# Redesigning a minibinder for toxin ParE1/3/4

A proline set in a strand marks this site on toxin ParE1/3/4 from Nitrosomonadales. Around it lie a loop valine, a helical patch of leucines, and several polar or charged side chains. We began with an 86-residue minibinder against this surface. All the structures and binding effects described here came from computation rather than measurement.

Target sequence: MAKTAQLEFAEWARKDLLEIARYIARDNPQRARSFVNELRQQCTLLVEQPGLGVARPDLAEDLRQLPYERYLIFFSETDFGILVERVLHSARNLPQQFD

Starting binder: MINERLLEIAKKYLPPDVVEYLIKHGYFSDNFKPPPPPPNGPDPSPEYRLYYAFSQVMVKLLQGDGNSEDYKKYLKILKEEVKKRQ

The two are predicted to dock like this:
């Protein structure tokens, strides 16, 4: 078992966060910044307790999700910690996003 | 498999009837199937409302925020949704 844990964001997850921030900033730039910070804070909890996320093997092997507001944080456990794979609006066609 | 850390915390801070419901319905298990998220627009389904409240309560307890307004809000929702199903 890995004893050291790190939080990493996949390329697509970083792009997802940017898109979320841009979407919110159209109406509320201050909220866009605070919301992205809130999402990142949720992700840091997963490093310590990945069990907070529920498994989604229907979408991908070893994939877990954690809900926050209208978004779902999708992540997997790695040998070195947590990889955040996507951050998607809950209304998206989720199976299509993981093919 | 059961997430014993989350279960231990839930038993310590949540009412026994809520904990019993959560155990019975697999909330601490790797087999838990989350309800589908709400579509754009209307309020979430009762099942998603319960799932989200559970998630937020556990997040807040792990953060040590067990006295925050958000914790109190989601704990109330969690209790209400479990009661409706008992």
């Amino acid at each position: 078992m890995a004893k050291t844990a790190q939080l990493e964001f996949a390329e697509w997850a970083r792009k997802d966060l940017l898109e979320i921030a841009r979407y919110i900033a159209r109406d509320n730039p201050q909220r866009a910044r605070s919301f992205v910070n809130e999402l990142r804070q949720q992700c840091t909890l997963l490093v310590e307790q990945p069990g907070l996320g529920v498994a989604r093997p229907d979408l991908a092997e070893d994939l877990r999700q954690l809900p926050y507001e209208r978004y779902l944080i999708f992540f997997s456990e790695t040998d070195f910690g947590i990889l955040v794979e996507r951050v998607l609006h809950s209304a998206r066609n989720l199976p299509q996003q993981f093919d | 498999m059961i997430n014993e850390r989350l279960l231990e915390i839930a038993k310590k801070y949540l009412p026994p009837d809520v904990v019993e419901y959560l155990i019975k319905h697999g909330y601490f298990s790797d087999n838990f199937k989350p309800p589908p998220p709400p579509p754009n627009g209307p309020d979430p389904s009762p099942e998603y409302r319960l799932y989200y409240a559970f998630s937020q309560v556990m997040v807040k307890l792990l953060q040590g925020d067990g006295n925050s307004e958000d914790y109190k809000k989601y704990l109330k929702i969690l209790k209400e949704e479990v009661k409706k199903r008992q």

In the starting model, the binder's third helix lay across the target's Leu45, Leu52, Val54 and Pro67. Its first helix met Gln49 and Leu52, while a long, proline-rich loop reached Arg56, Arg64 and Ser90. A script chose the swaps, and each variant was compared with the baseline, meaning the best design up to that point.

1. Our model suggested that Val59Leu severely hindered recognition of the target. In the binder's third helix, Val59 had rested against the target's Leu45 and Leu52, but the leucine variant could not be placed reliably. Both side chains are hydrophobic, so the trouble was probably shape or the extra length.

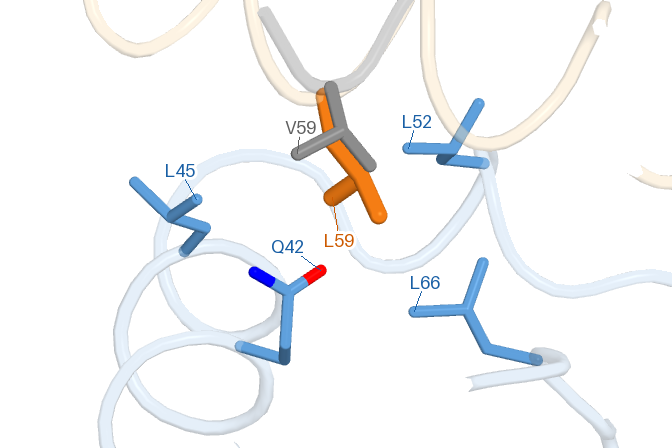
Val59Leu near the target's Leu45 and Leu52, with the old side chain gray, the new one orange and target residues blue. The close-ups each come from a single predicted structure, whose polar contacts are dashed; the text follows the consensus of the predictions, so the two can differ.

2. Predicted engagement of the target by the Asn3Gln variant persisted essentially unchanged. Near the binder's N-terminus, Asn3 had only grazed the target's Gly51 and Leu52, and the longer glutamine settled against Gly51. The position apparently accepted either amide, and the baseline kept asparagine.

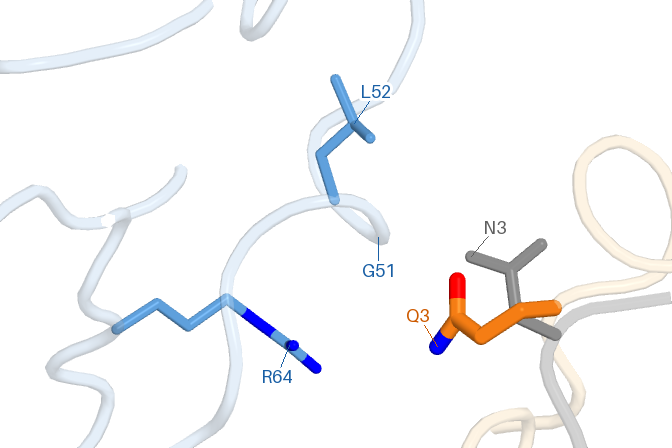
Asn3Gln beside the target's Gly51, Leu52 and Arg64.

3. With Tyr51Glu present, the binder's modelled hold loosened drastically. This third-helix tyrosine had lain against the target's Val54 and Pro67 while hydrogen bonding to Gln65. The glutamate variant had no trustworthy placement, perhaps because a carboxylate makes a poor cover for those nonpolar side chains.

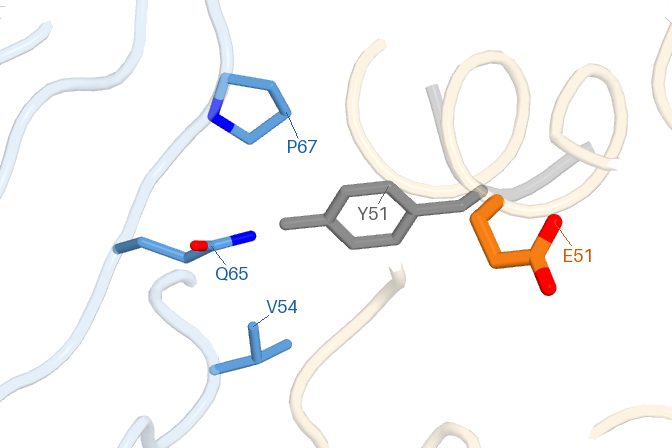
Tyr51Glu laid onto the earlier design's pose, with the target's Val54, Gln65 and Pro67.

4. The Tyr48Ser variant seemed, in the model, to bind far less strongly than the baseline. Tyr48, also in the binder's third helix, had merely brushed the target's Pro67 and Leu72, yet serine left the arrangement of the complex uncertain. Such light contact hardly explained the loss. The ring may also have supported the binder's own structure.

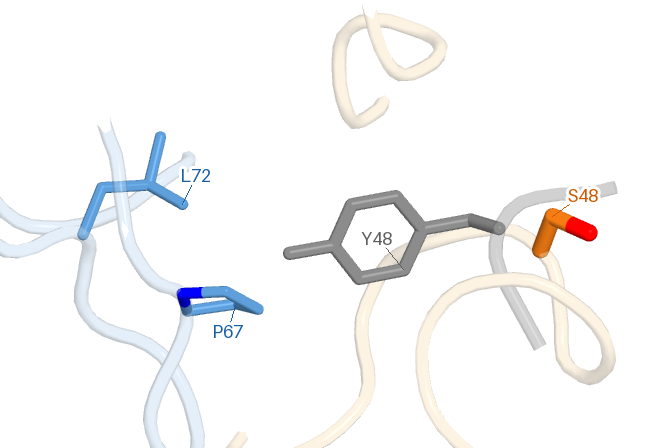
Tyr48Ser laid onto the earlier design's pose, near the target's Pro67 and Leu72.

5. The predicted effect of Phe32Leu was much weaker binding. From the binder's long loop, Phe32 had leaned on the target's Val54. The variant adopted a different pose, with leucine against Gln49, Gly51 and Leu52. The broad aromatic ring had probably helped hold the original orientation.

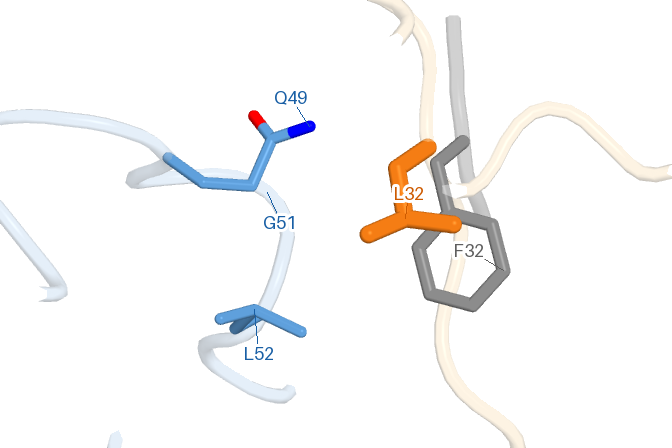
Phe32Leu with the old binder laid onto the new pose, beside the target's Gln49, Gly51 and Leu52.

6. Our model indicated that Ser55Tyr greatly impaired recognition. The small serine in the binder's third helix had sat directly against the target's Pro67, and no dependable complex emerged with tyrosine there. A bulky ring most likely lacked room where the two proteins came so close.

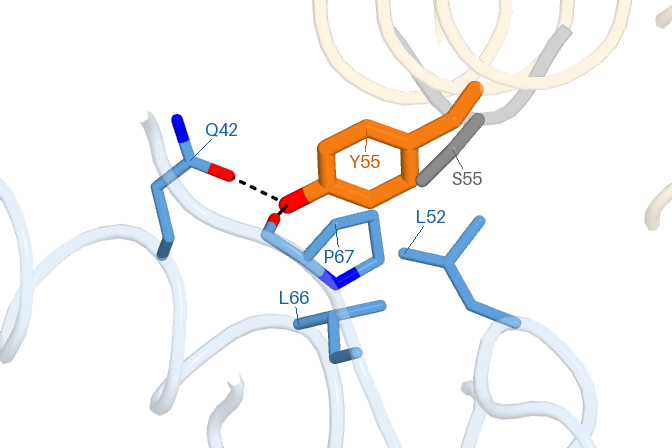
Ser55Tyr among the target's Gln42, Leu52, Leu66 and Pro67.

7. Computed engagement by the Pro37Ile variant waned. Isoleucine touched the target's Ser90 just as the loop proline had, but elsewhere the hydrogen bond from binder Tyr51 to target Gln65 disappeared. Proline restricts the backbone, so replacing it may have relaxed the loop enough to disturb other parts of the interface.

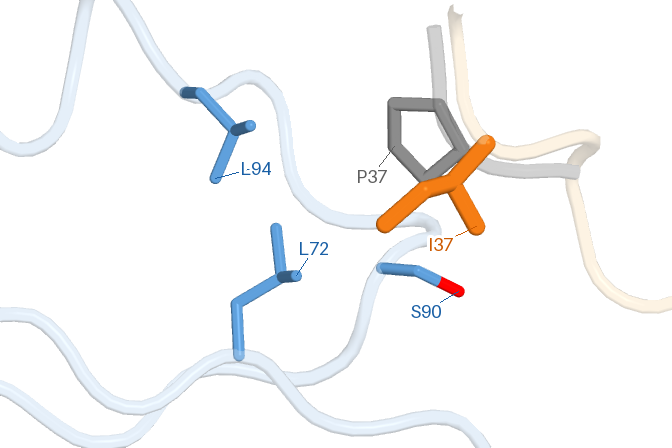
Pro37Ile near the target's Leu72, Ser90 and Leu94.

8. Once Tyr51His was in place, the predicted hold slackened sharply. The model could not settle on a pose to replace the one in which tyrosine met the target's Val54, Pro67 and Gln65. Histidine is aromatic and can hydrogen bond, but it was plausibly too short and polar to do both of tyrosine's jobs.

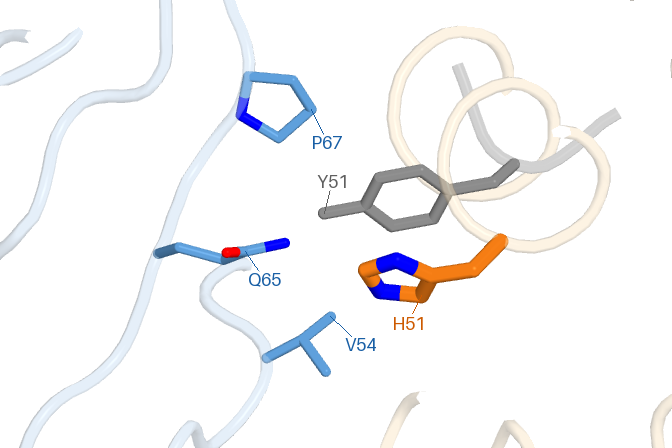
Tyr51His beside the target's Val54, Gln65 and Pro67.

9. Tyr48Leu appeared to bind far more weakly than the baseline in our calculations. Tyrosine's light touch on the target's Pro67 and Leu72 again gave way to an unresolved complex. Since leucine fared badly as well as serine, hydrophobicity alone was probably no substitute for tyrosine's ring or hydroxyl.

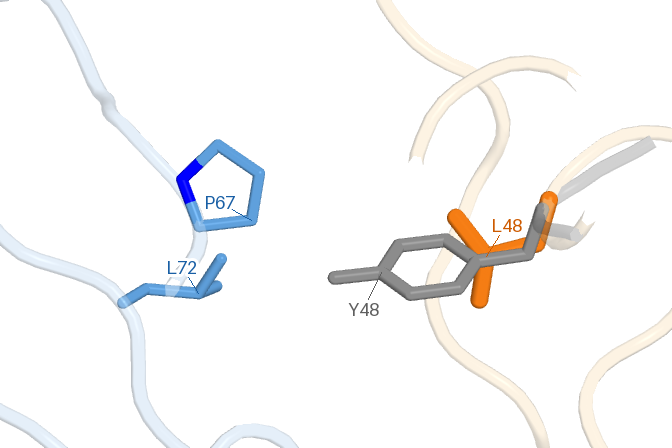
Tyr48Leu laid onto the earlier design's pose, with the target's Pro67 and Leu72.

10. The expected effect of Leu62Tyr was stronger binding. Late in the binder's third helix, Leu62 had contacted the target's Gln49 and Leu52. Tyrosine kept these partners and reached Glu48, although binder Val59 lost touch with target Leu45. A longer ring with a polar tip seemingly suited this border between nonpolar and polar surface. The variant became the baseline.

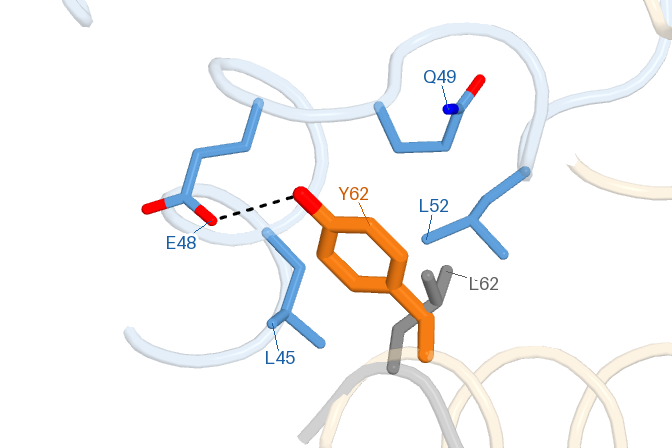
Leu62Tyr beside the target's Leu45, Glu48, Gln49 and Leu52.

11. Modelling suggested that Tyr71Phe hindered recognition. Neither side chain at this position in the binder's fourth helix made lasting contact with the target, so the contacts offered no explanation. The missing hydroxyl may have mattered within the binder itself.

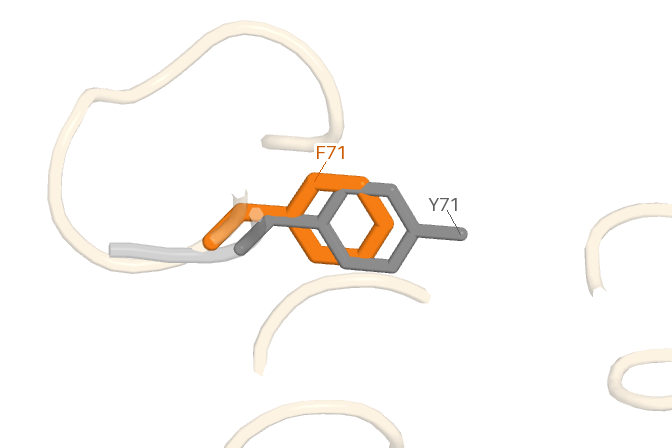
Tyr71Phe in the binder, with no target residue close enough to be drawn.

12. Engagement by the Asp30Thr variant fell steeply in the prediction. Asp30, in the binder's long loop, had formed a salt bridge with the target's Arg64. Neutral threonine could not pair charges that way, and it only skimmed Gln49 in a changed pose. The salt bridge had probably helped orient the binder.

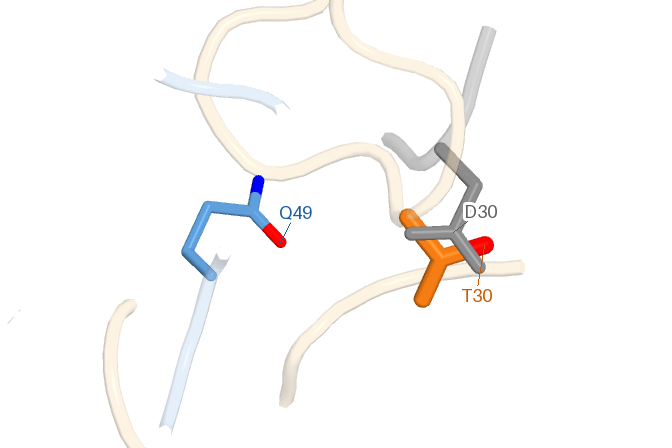
Asp30Thr with the old binder laid onto the new pose, near the target's Gln49.

13. With Met58Leu, the computed grip became far looser. Both methionine and leucine, in the binder's third helix, made only glancing contact with the target's Leu52, which left the drop unexplained. One possibility was that flexible, unbranched methionine fitted a space that branched leucine could not.

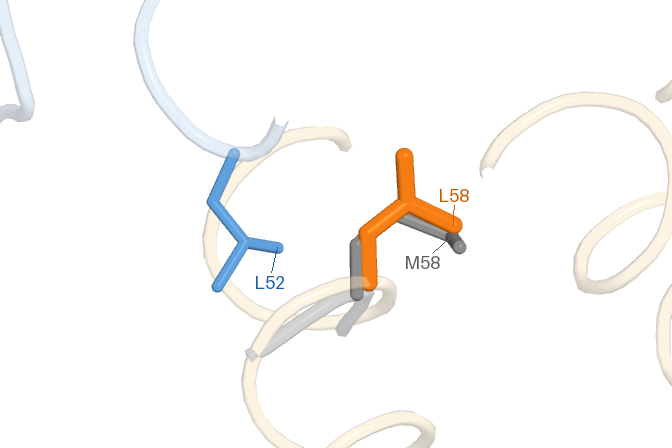
Met58Leu next to the target's Leu52.

14. The Pro34Asn variant was predicted to bind less strongly than the baseline. The loop proline had nestled against the target's Val54 and Arg56. Asparagine instead met Pro57 and Asp58 and made a backbone-to-backbone hydrogen bond with Ala55. Nearby, binder Lys33 picked up target Ala55 and Pro57, and binder Pro35 reached Val54. However, the binder lost Asp30's salt bridge to Arg64, Pro37's contact with Ser90 and Tyr52's with Tyr68. The loop had apparently shifted, giving up more than it gained.

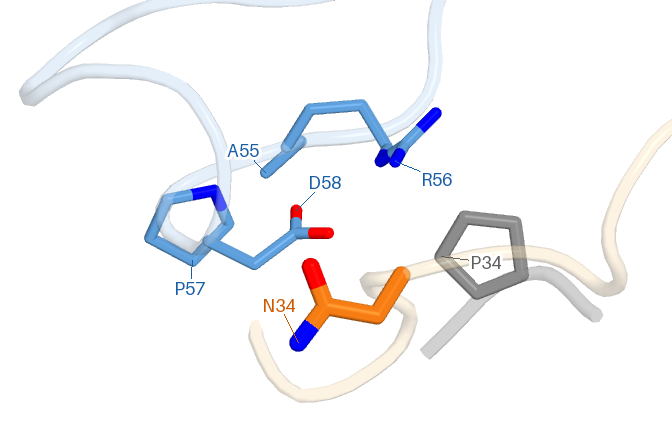
Pro34Asn with the old binder laid onto the new pose, beside the target's Ala55, Arg56, Pro57 and Asp58.

15. The likely effect of Tyr51Arg, by our calculations, was much weaker binding. Arginine offers length and hydrogen-bond donors, but the model found no convincing pose with it. Together with glutamate and histidine, this suggested that the target's Val54, Pro67 and Gln65 favored tyrosine's combination of a broad ring and a well-placed hydroxyl.

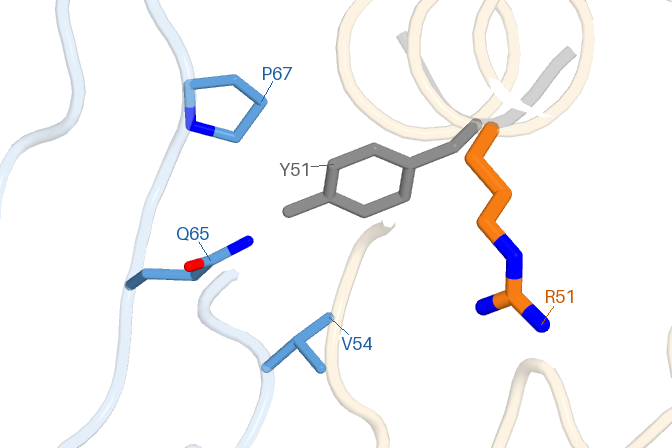
Tyr51Arg laid onto the earlier design's pose, with the target's Val54, Gln65 and Pro67.

16. Our model suggested that Gln63Glu badly disrupted recognition. Near the end of the binder's third helix, Gln63 had rested on the target's Leu45. Glutamate, in an altered pose, touched Gln41 and hydrogen bonded to Thr44. The side chains are nearly the same shape, so the likely problem was a negative charge beside a nonpolar patch.

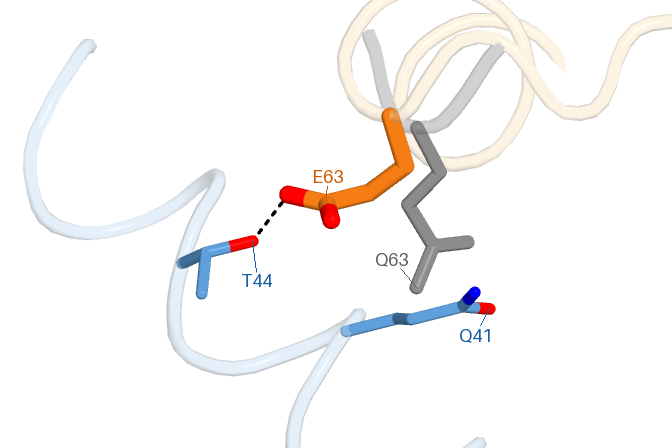
Gln63Glu with the old binder laid onto the new pose, near the target's Gln41 and Thr44.

17. Predicted engagement by the Pro42Met variant intensified. Neither proline nor methionine at this point in the binder's long loop kept in contact with the target, so no direct interaction accounted for the gain. The swap may have changed how the loop bent or packed. It joined Leu62Tyr in the baseline.

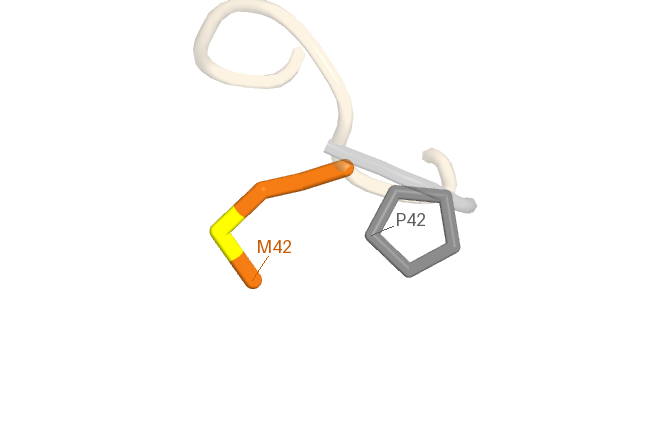
Pro42Met in the binder's loop, with no target residue near enough to be drawn.

18. With Pro37Gln present, the expected hold loosened greatly. Glutamine still lay against the target's Ser90, as proline and isoleucine had. That contact could not explain why both replacements fell short, which pointed to proline's rigid backbone as the likelier asset.

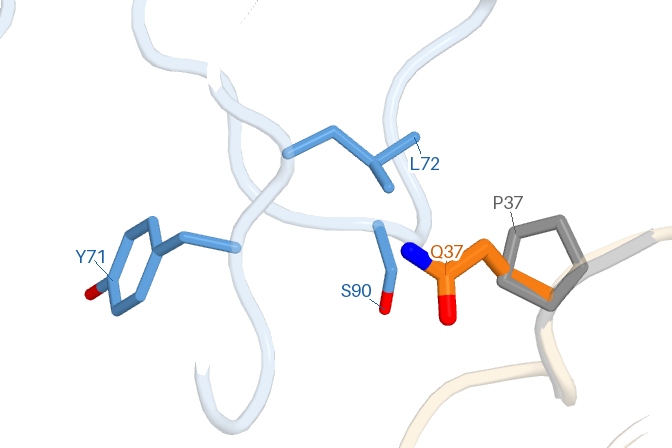
Pro37Gln near the target's Tyr71, Leu72 and Ser90.

19. The Pro34Ala variant seemed to bind less strongly than the baseline in the model. Where proline had sat firmly on the target's Val54 and Arg56, alanine only grazed Val54 and Gln65. As with asparagine, removing the ring probably cost both a fitted surface and a restraint on the loop.

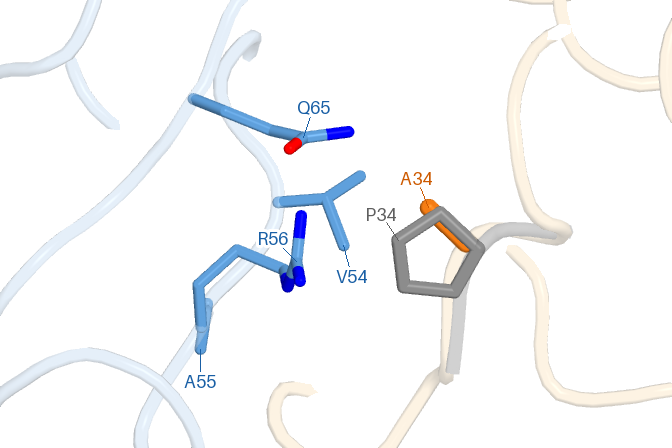
Pro34Ala among the target's Val54, Ala55, Arg56 and Gln65.

The best design overall was Pro42Met/Leu62Tyr. It was predicted to bind far better than the starting design, and its interface was modelled with confidence.

Final binder: MINERLLEIAKKYLPPDVVEYLIKHGYFSDNFKPPPPPPNGMDPSPEYRLYYAFSQVMVKLYQGDGNSEDYKKYLKILKEEVKKRQ

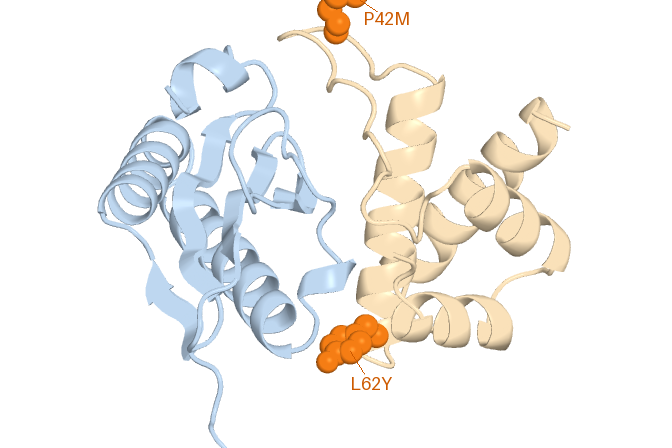
The whole final complex, with the target pale blue, the binder pale orange and the side chains changed by Pro42Met/Leu62Tyr as orange spheres.

For this target, the predictions favored a helix lying close across Pro67 and the neighboring leucines. On that binder helix, they called for tyrosine at 51 to cover the target's Val54 and Pro67 and bond to Gln65, a small residue at 55, and compact valine at 59 against Leu52. Tyrosine at 62 suited the target's Glu48 and Gln49, and neutral glutamine at 63 suited Leu45. Binder Tyr52 also met the target's Pro67, Tyr68 and the backbone of Glu69, while binder Leu6 covered Gln49, Gly51 and Leu52, though neither was varied.

In the binder's loop, the predictions favored an acid at 30 facing the target's Arg64, an aromatic ring at 32 on Val54, and prolines at 34 and 37. Methionine was preferred to proline at 42, for reasons that remained unclear. They argued against extra bulk at binder positions 55 and 59, a charged side chain at 51, and an acid at 63. They also discouraged treating residues with little or no target contact as free to change, since even mild swaps at the binder's Tyr48, Met58 and Tyr71 weakened computed binding.